User: The target is a single-stranded DNA-binding protein from Bacteroidaceae, possibly just one domain, and the binder is a 68-residue minibinder.

Target sequence: MKRVNNFEITGNCVADARLHSFSTGKQKATFSVAVNYIYETTQEGEKKSVAEFFNVETWDKNVFDLIKKGAPLVVKGFRKGNLVNDKPYYYIVATSVEAFVPDPKEK

Starting design: GERFSPAEAERAFAQARRRLEEARRKLRMSPQDRRTLDRYFAAAKRDRGSPMNYMEFFFFIDDLRYLQ

Co-folded model of the target and the binder:
Amino acid sequence: MKRVNNFEITGNCVADARLHSFSTGKQKATFSVAVNYIYETTQEGEKKSVAEFFNVETWDKNVFDLIKKGAPLVVKGFRKGNLVNDKPYYYIVATSVEAFVPDPKEK
Amino acid sequence: GERFSPAEAERAFAQARRRLEEARRKLRMSPQDRRTLDRYFAAAKRDRGSPMNYMEFFFFIDDLRYLQ
């Protein structure tokens, strides 16, 4: 069985991306994506939801302009992290960032 | 976001000091990148109970390693 580290989320950008420049001439953008999901619908039709938050980075300058507060995004990549006191802390290293376009058949 | 207890903060800060010393020994850094590294470390030092400050410091070290 081969090792797999693939991550894909769709959500809304929380705030404009922060840009980081390095002396090598490389740049990256960092941002957070909020993913809302409904965990319960009551008999009265009330939908209860929770937001999950994901920290993301991308080194692809071509997508920087998409990463604006509120923007609906599809992020694909892999998860990387660091241990602090044996607790893992994560970010997604994006291999693609695209604007999310809802299916026309959805409400 | 939960904060570290005082004991956890001491261990996390010790970890950060080791990572700083290792980075200074092993990584090529421009003066600008060195100042940025020191700024992230200083943030972790100012608020030793904040996991976020350690994360930003460690992730910056990872960026420098990636760009070697």

How does this design sit?

Expert: Its third helix lies across the target's strands. Binder Phe59 packs against target Gly81, Asn82 and Tyr89 through Tyr91, while binder Phe60, Asp63, Leu64 and Leu67 gather around target Phe22. The first helix reaches the target's Asn85 loop, and the second meets target Ser23. All structures and outcomes here come from computer prediction, not measurement.

User: What happens with the binder's tyrosine 66 to aspartate, in the third helix?

Expert: The modelled interface deteriorates. Tyr66 has no steady target contact, yet with aspartate the binder cannot be placed reliably. The contacts don't explain why.

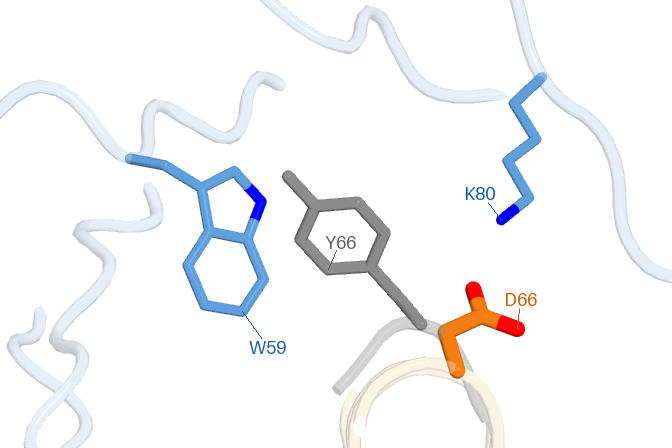
Tyrosine 66 to aspartate near target Trp59 and Lys80, with the old side chain gray, the new one orange and the target's residues blue. Throughout, dashed lines are the polar contacts of just the one model drawn; only those that persist from model to model count as bonds in the text.

User: What about glutamine 15 to phenylalanine in the first helix, with phenylalanine 60 to tryptophan in the third?

Expert: This pair makes the modelled interface deteriorate, leaving the binder's position uncertain. Binder Gln15 hydrogen-bonds to the backbone of target Leu83 and Asn85, which a phenylalanine side chain cannot do. Binder Phe60 rests on target Phe22, where tryptophan may be too bulky. Either swap could be responsible.

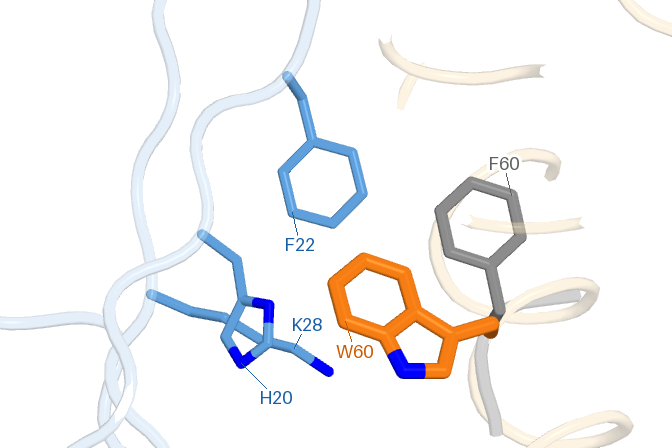
Phenylalanine 60 to tryptophan, with target His20, Phe22 and Lys28.

User: And arginine 11 to lysine with leucine 67 to glutamine, in those same helices?

Expert: The modelled interface deteriorates sharply, and no dependable placement emerges. Binder Arg11 only grazes target Asn85, but Leu67 nestles against target Phe22, Lys26 and Trp59. Polar glutamine may suit that largely aromatic patch poorly, though the swaps aren't separated.

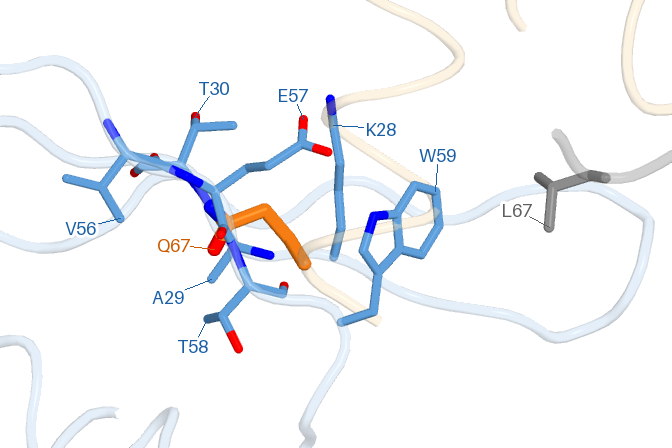
Leucine 67 to glutamine, with target residues including Lys28, Glu57 and Trp59.

User: How does glutamine 15 to glutamate fare with aspartate 33 to alanine, in the second helix?

Expert: There is a large deterioration in the modelled interface, with no trustworthy pose. Glutamate lacks the amide hydrogens that binder Gln15 can donate to the target backbone, and alanine cannot make binder Asp33's hydrogen bond to target Ser23. Either loss might matter.

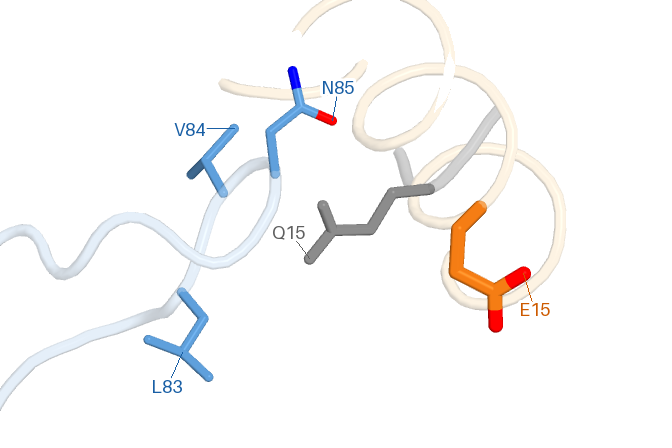
Glutamine 15 to glutamate, with target Leu83, Val84 and Asn85.

User: Suppose the third helix takes glutamate 56 to phenylalanine and leucine 67 to phenylalanine?

Expert: The modelled interface deteriorates severely, and the binder's position is unresolved. Phenylalanine cannot keep binder Glu56's salt bridge with target Arg18, and a rigid ring may not fit Leu67's spot by target Phe22 and Trp59.

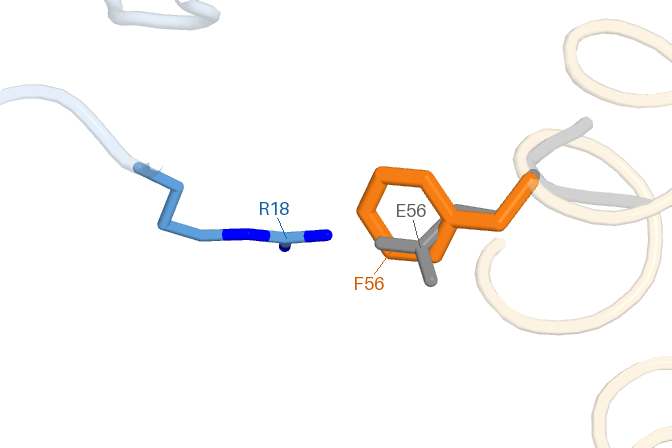
Glutamate 56 to phenylalanine, with target Arg18.

User: What does glutamate 8 to tyrosine do, in the first helix?

Expert: It improves the modelled interface, making this the best design so far. Binder Glu8 forms a salt bridge with target Lys87. Tyr8 gives that up but keeps the main-chain hydrogen bond to target Asn85, packs against that residue, and hydrogen-bonds to target Asp86 and the Val84 backbone. A ring with a hydroxyl apparently suits this loop by offering both surface and polar bonding.

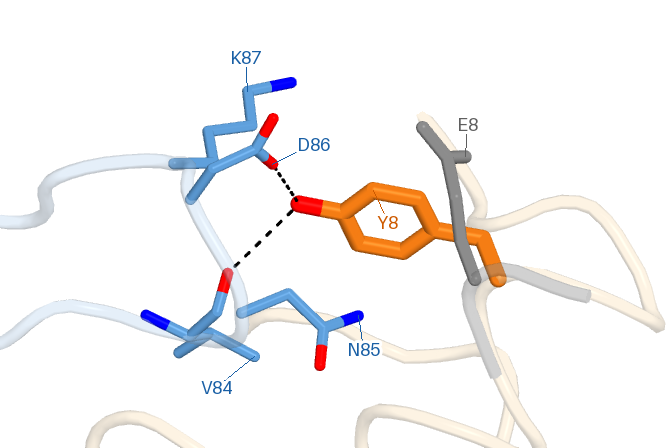
Glutamate 8 to tyrosine, with target Val84, Asn85, Asp86 and Lys87.

User: With Tyr8 carried forward, what about aspartate 33 to serine and leucine 67 to methionine?

Expert: A steep deterioration of the modelled interface follows, with no reliable pose. Serine is shorter than binder Asp33 and uncharged, so it may hold target Ser23 less well. Methionine is hydrophobic like Leu67 but more flexible against target Phe22 and Trp59. Their effects can't be told apart here.

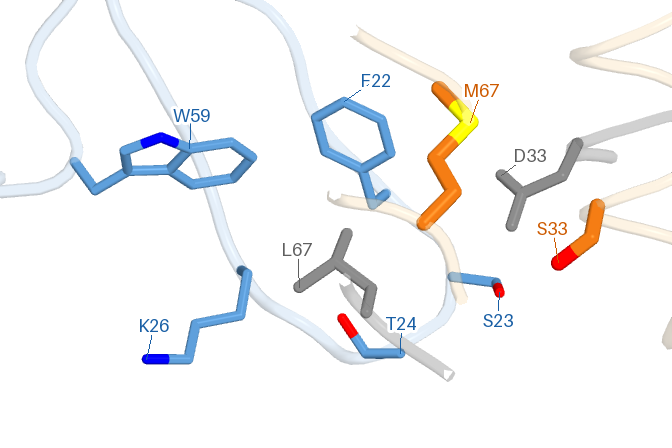
Leucine 67 to methionine and aspartate 33 to serine, with target Phe22, Ser23, Thr24, Lys26 and Trp59.

User: And arginine 11 to aspartate alone?

Expert: The modelled interface deteriorates greatly, and the binder's placement becomes uncertain. Binder Arg11's faint contact with target Asn85 doesn't explain so large an effect. Charge reversal could contribute, but the design with lysine here, alongside another swap, also fares poorly.

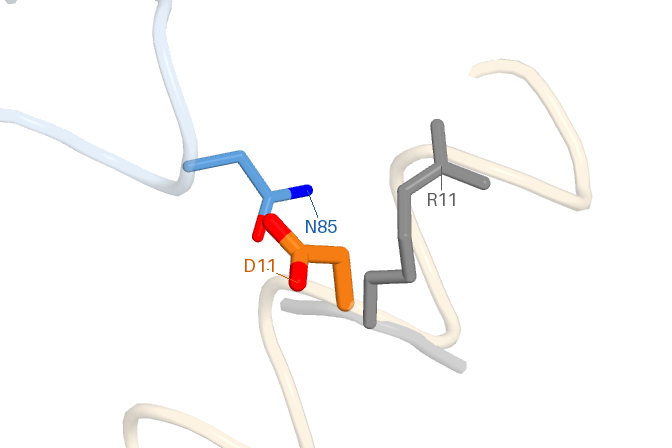
Arginine 11 to aspartate, with target Asn85.

User: How about tyrosine 54 to tryptophan and leucine 64 to phenylalanine, both in the third helix?

Expert: Together they make the modelled interface deteriorate heavily, without a dependable pose. Binder Tyr54 leans on target Val84, while Leu64 now just brushes target Phe22. Both replacements are larger, so crowding at either site is plausible.

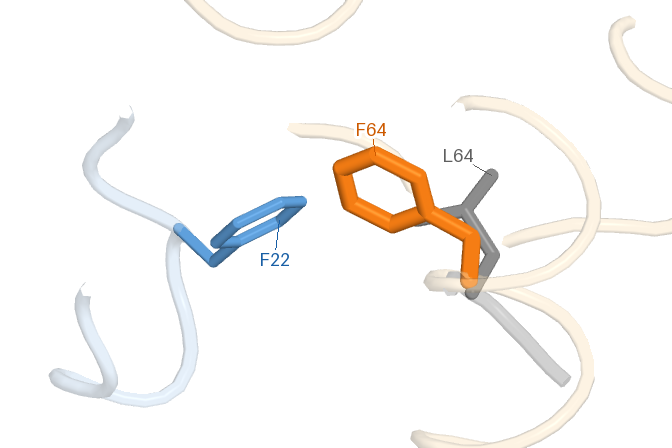
Leucine 64 to phenylalanine, with target Phe22.

User: What comes of glutamine 15 to asparagine with leucine 67 to methionine?

Expert: The modelled interface deteriorates, though the binder still has a defined position. The shorter Asn15 hydrogen-bonds to target Asn85 but loses Gln15's bond to the Leu83 backbone. Met67 keeps leucine's partners and adds target Thr24.

Elsewhere, binder Arg11, Tyr40 and Met55 gain contacts, while Asp63 and Tyr66 lose packing against target Lys28 and Trp59, respectively. Since methionine can occupy this patch, the larger setback when it accompanies Ser33 may owe more to the serine.

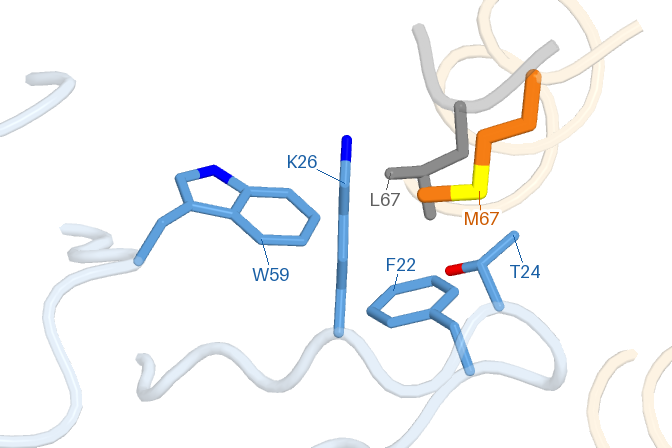
Leucine 67 to methionine, with target Phe22, Thr24, Lys26 and Trp59.

User: What if the third helix gets methionine 55 to glutamine and phenylalanine 59 to leucine?

Expert: The modelled interface deteriorates drastically, and no clear placement remains. Binder Met55 lies against target Tyr89, and Phe59 covers target Lys80 through Asn82 and Tyr89 through Tyr91. Glutamine is more polar and leucine lacks a broad ring, so either could weaken that packing.

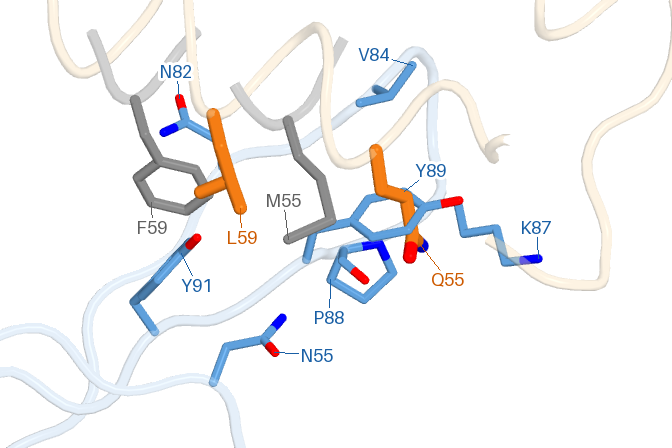
Phenylalanine 59 to leucine and methionine 55 to glutamine, with target residues including Asn55, Asn82, Tyr89 and Tyr91.

User: And serine 30 to alanine, in a loop, with phenylalanine 60 to tyrosine?

Expert: Here the modelled interface improves, and this becomes the best design so far. Binder Ser30's hydrogen bond to target Ser23 gives way to a light touch from Ala30. Tyr60 packs against target Phe22 as phenylalanine does, and binder Ala12 loses a backbone hydrogen bond to target Asn85. These contacts don't account for the gain, and neither swap can take sole credit.

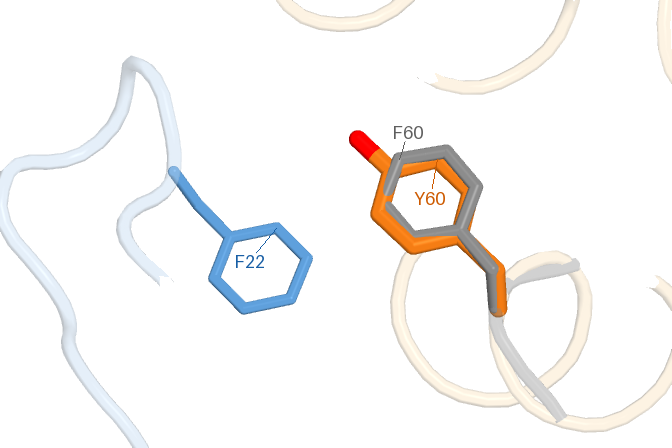
Phenylalanine 60 to tyrosine, with target Phe22.

User: Starting from that design, what about tyrosine 8 to glutamate with glutamine 15 to glutamate?

Expert: The deterioration in the modelled interface is large. Binder Glu8 regains the salt bridge with target Lys87 but loses tyrosine's packing and its hydrogen bonds to target Val84 and Asp86. Glu15 makes no steady contact, abandoning the Leu83 and Asn85 backbone, and binder Arg19 loses a hydrogen bond to target Asn82. The first helix's looser hold is the likely cause.

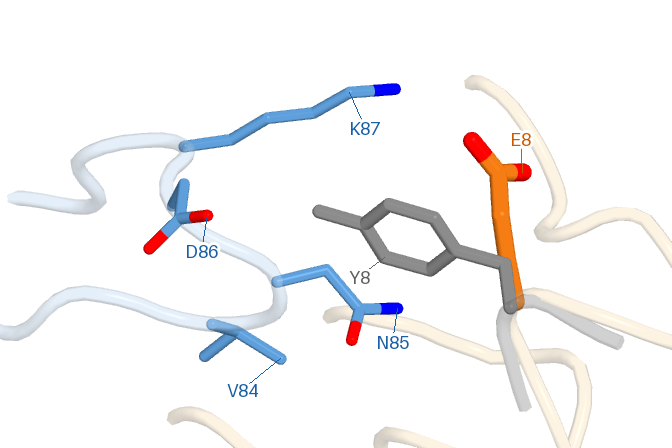
Tyrosine 8 to glutamate, with target Val84, Asn85, Asp86 and Lys87.

User: How do tyrosine 40 to histidine and phenylalanine 41 to tyrosine fare, in the second helix?

Expert: They improve the modelled interface and give the best design so far. Binder Tyr40 only skims target Arg18 and His20, while Phe41 and both replacements make no steady target contact. The gain is unexplained by contacts and might reflect the binder's own fold.

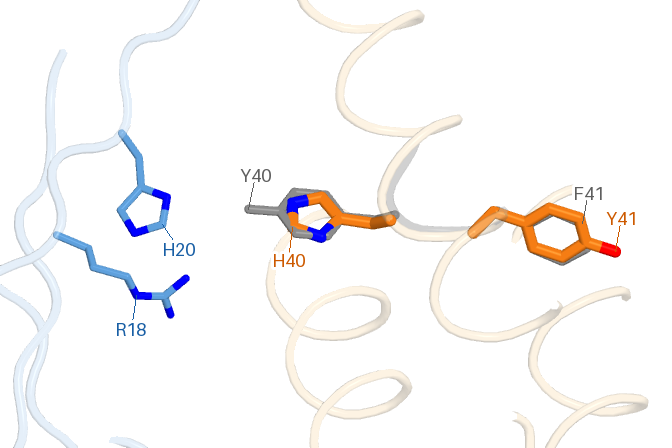
Tyrosine 40 to histidine and phenylalanine 41 to tyrosine, with target Arg18 and His20.

User: Keeping those, what about glutamine 32 to tyrosine in the second helix, with phenylalanine 59 to methionine?

Expert: The modelled interface deteriorates dramatically, leaving the pose in doubt. Binder Gln32 hydrogen-bonds to the backbone of target Ser21, which bulky tyrosine may not manage. Methionine, like leucine, lacks Phe59's flat ring for the surface around target Tyr89, though neither is tried alone.

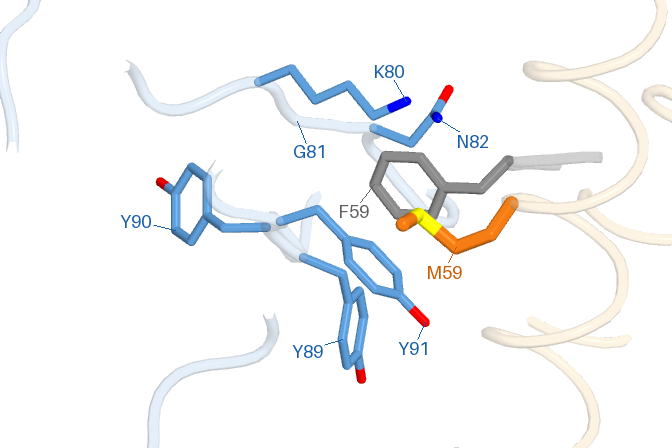
Phenylalanine 59 to methionine, with target Lys80 through Asn82 and Tyr89 through Tyr91.

User: And arginine 17 to glutamate, in the first helix?

Expert: The modelled interface is essentially unchanged, so the swap isn't kept. Neither side chain steadily touches the target, which probably explains why reversing the charge is tolerated. Binder Phe4 gains packing against target Tyr89 without clear benefit.

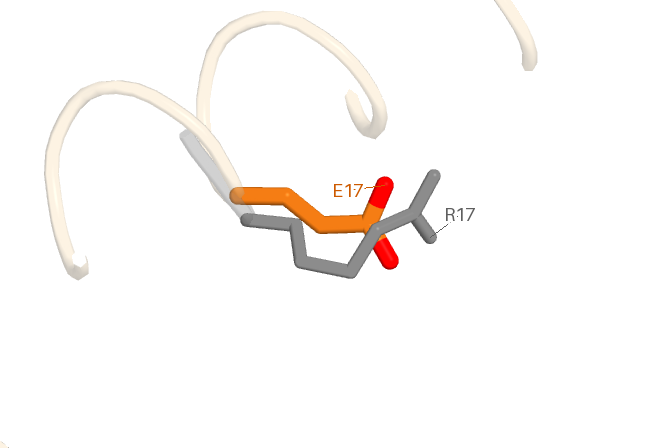
Arginine 17 to glutamate, with no target residue close enough to be drawn.

User: Which design is best overall?

Expert: The one carrying Tyr8, Ala30, His40, Tyr41 and Tyr60. Its modelled interface is confidently predicted and greatly improved over the start.

Final design: GERFSPAYAERAFAQARRRLEEARRKLRMAPQDRRTLDRHYAAAKRDRGSPMNYMEFFFYIDDLRYLQ

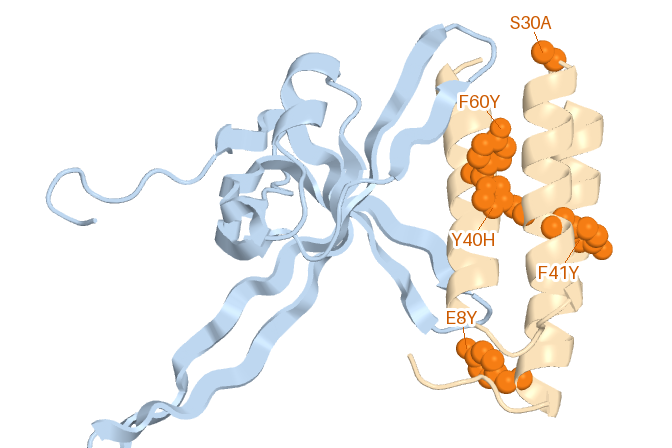
The whole final complex, with the target pale blue, the binder pale orange and the side chains that differ from the start as orange spheres.

User: What does this target want from a binder?

Expert: The predictions favor a first helix that grips the target's Leu83 to Lys87 stretch, with tyrosine at binder position 8 for packing and hydrogen bonds, and glutamine at 15 to reach the backbone. Tyr8 is the only gain traced to a single swap.

Along the third helix, they favor aromatic and hydrophobic side chains: Tyr54 and Phe58 on target Val84, Met55 and Phe59 on target Tyr89 and Tyr91, Tyr60 and Leu67 on target Phe22, and Tyr66 on target Trp59. Polar contacts surround these, with binder Gln32 at target Ser21, Asp33 at Ser23, Glu56 at Arg18, and Asp63 at Lys28 and Lys80.

The predictions argue against aspartate at binder positions 11 or 66. Less certainly, because those swaps come in pairs, they discourage replacing Gln15, Asp33 or Leu67, enlarging Tyr54 or Leu64, and removing the ring at position 59.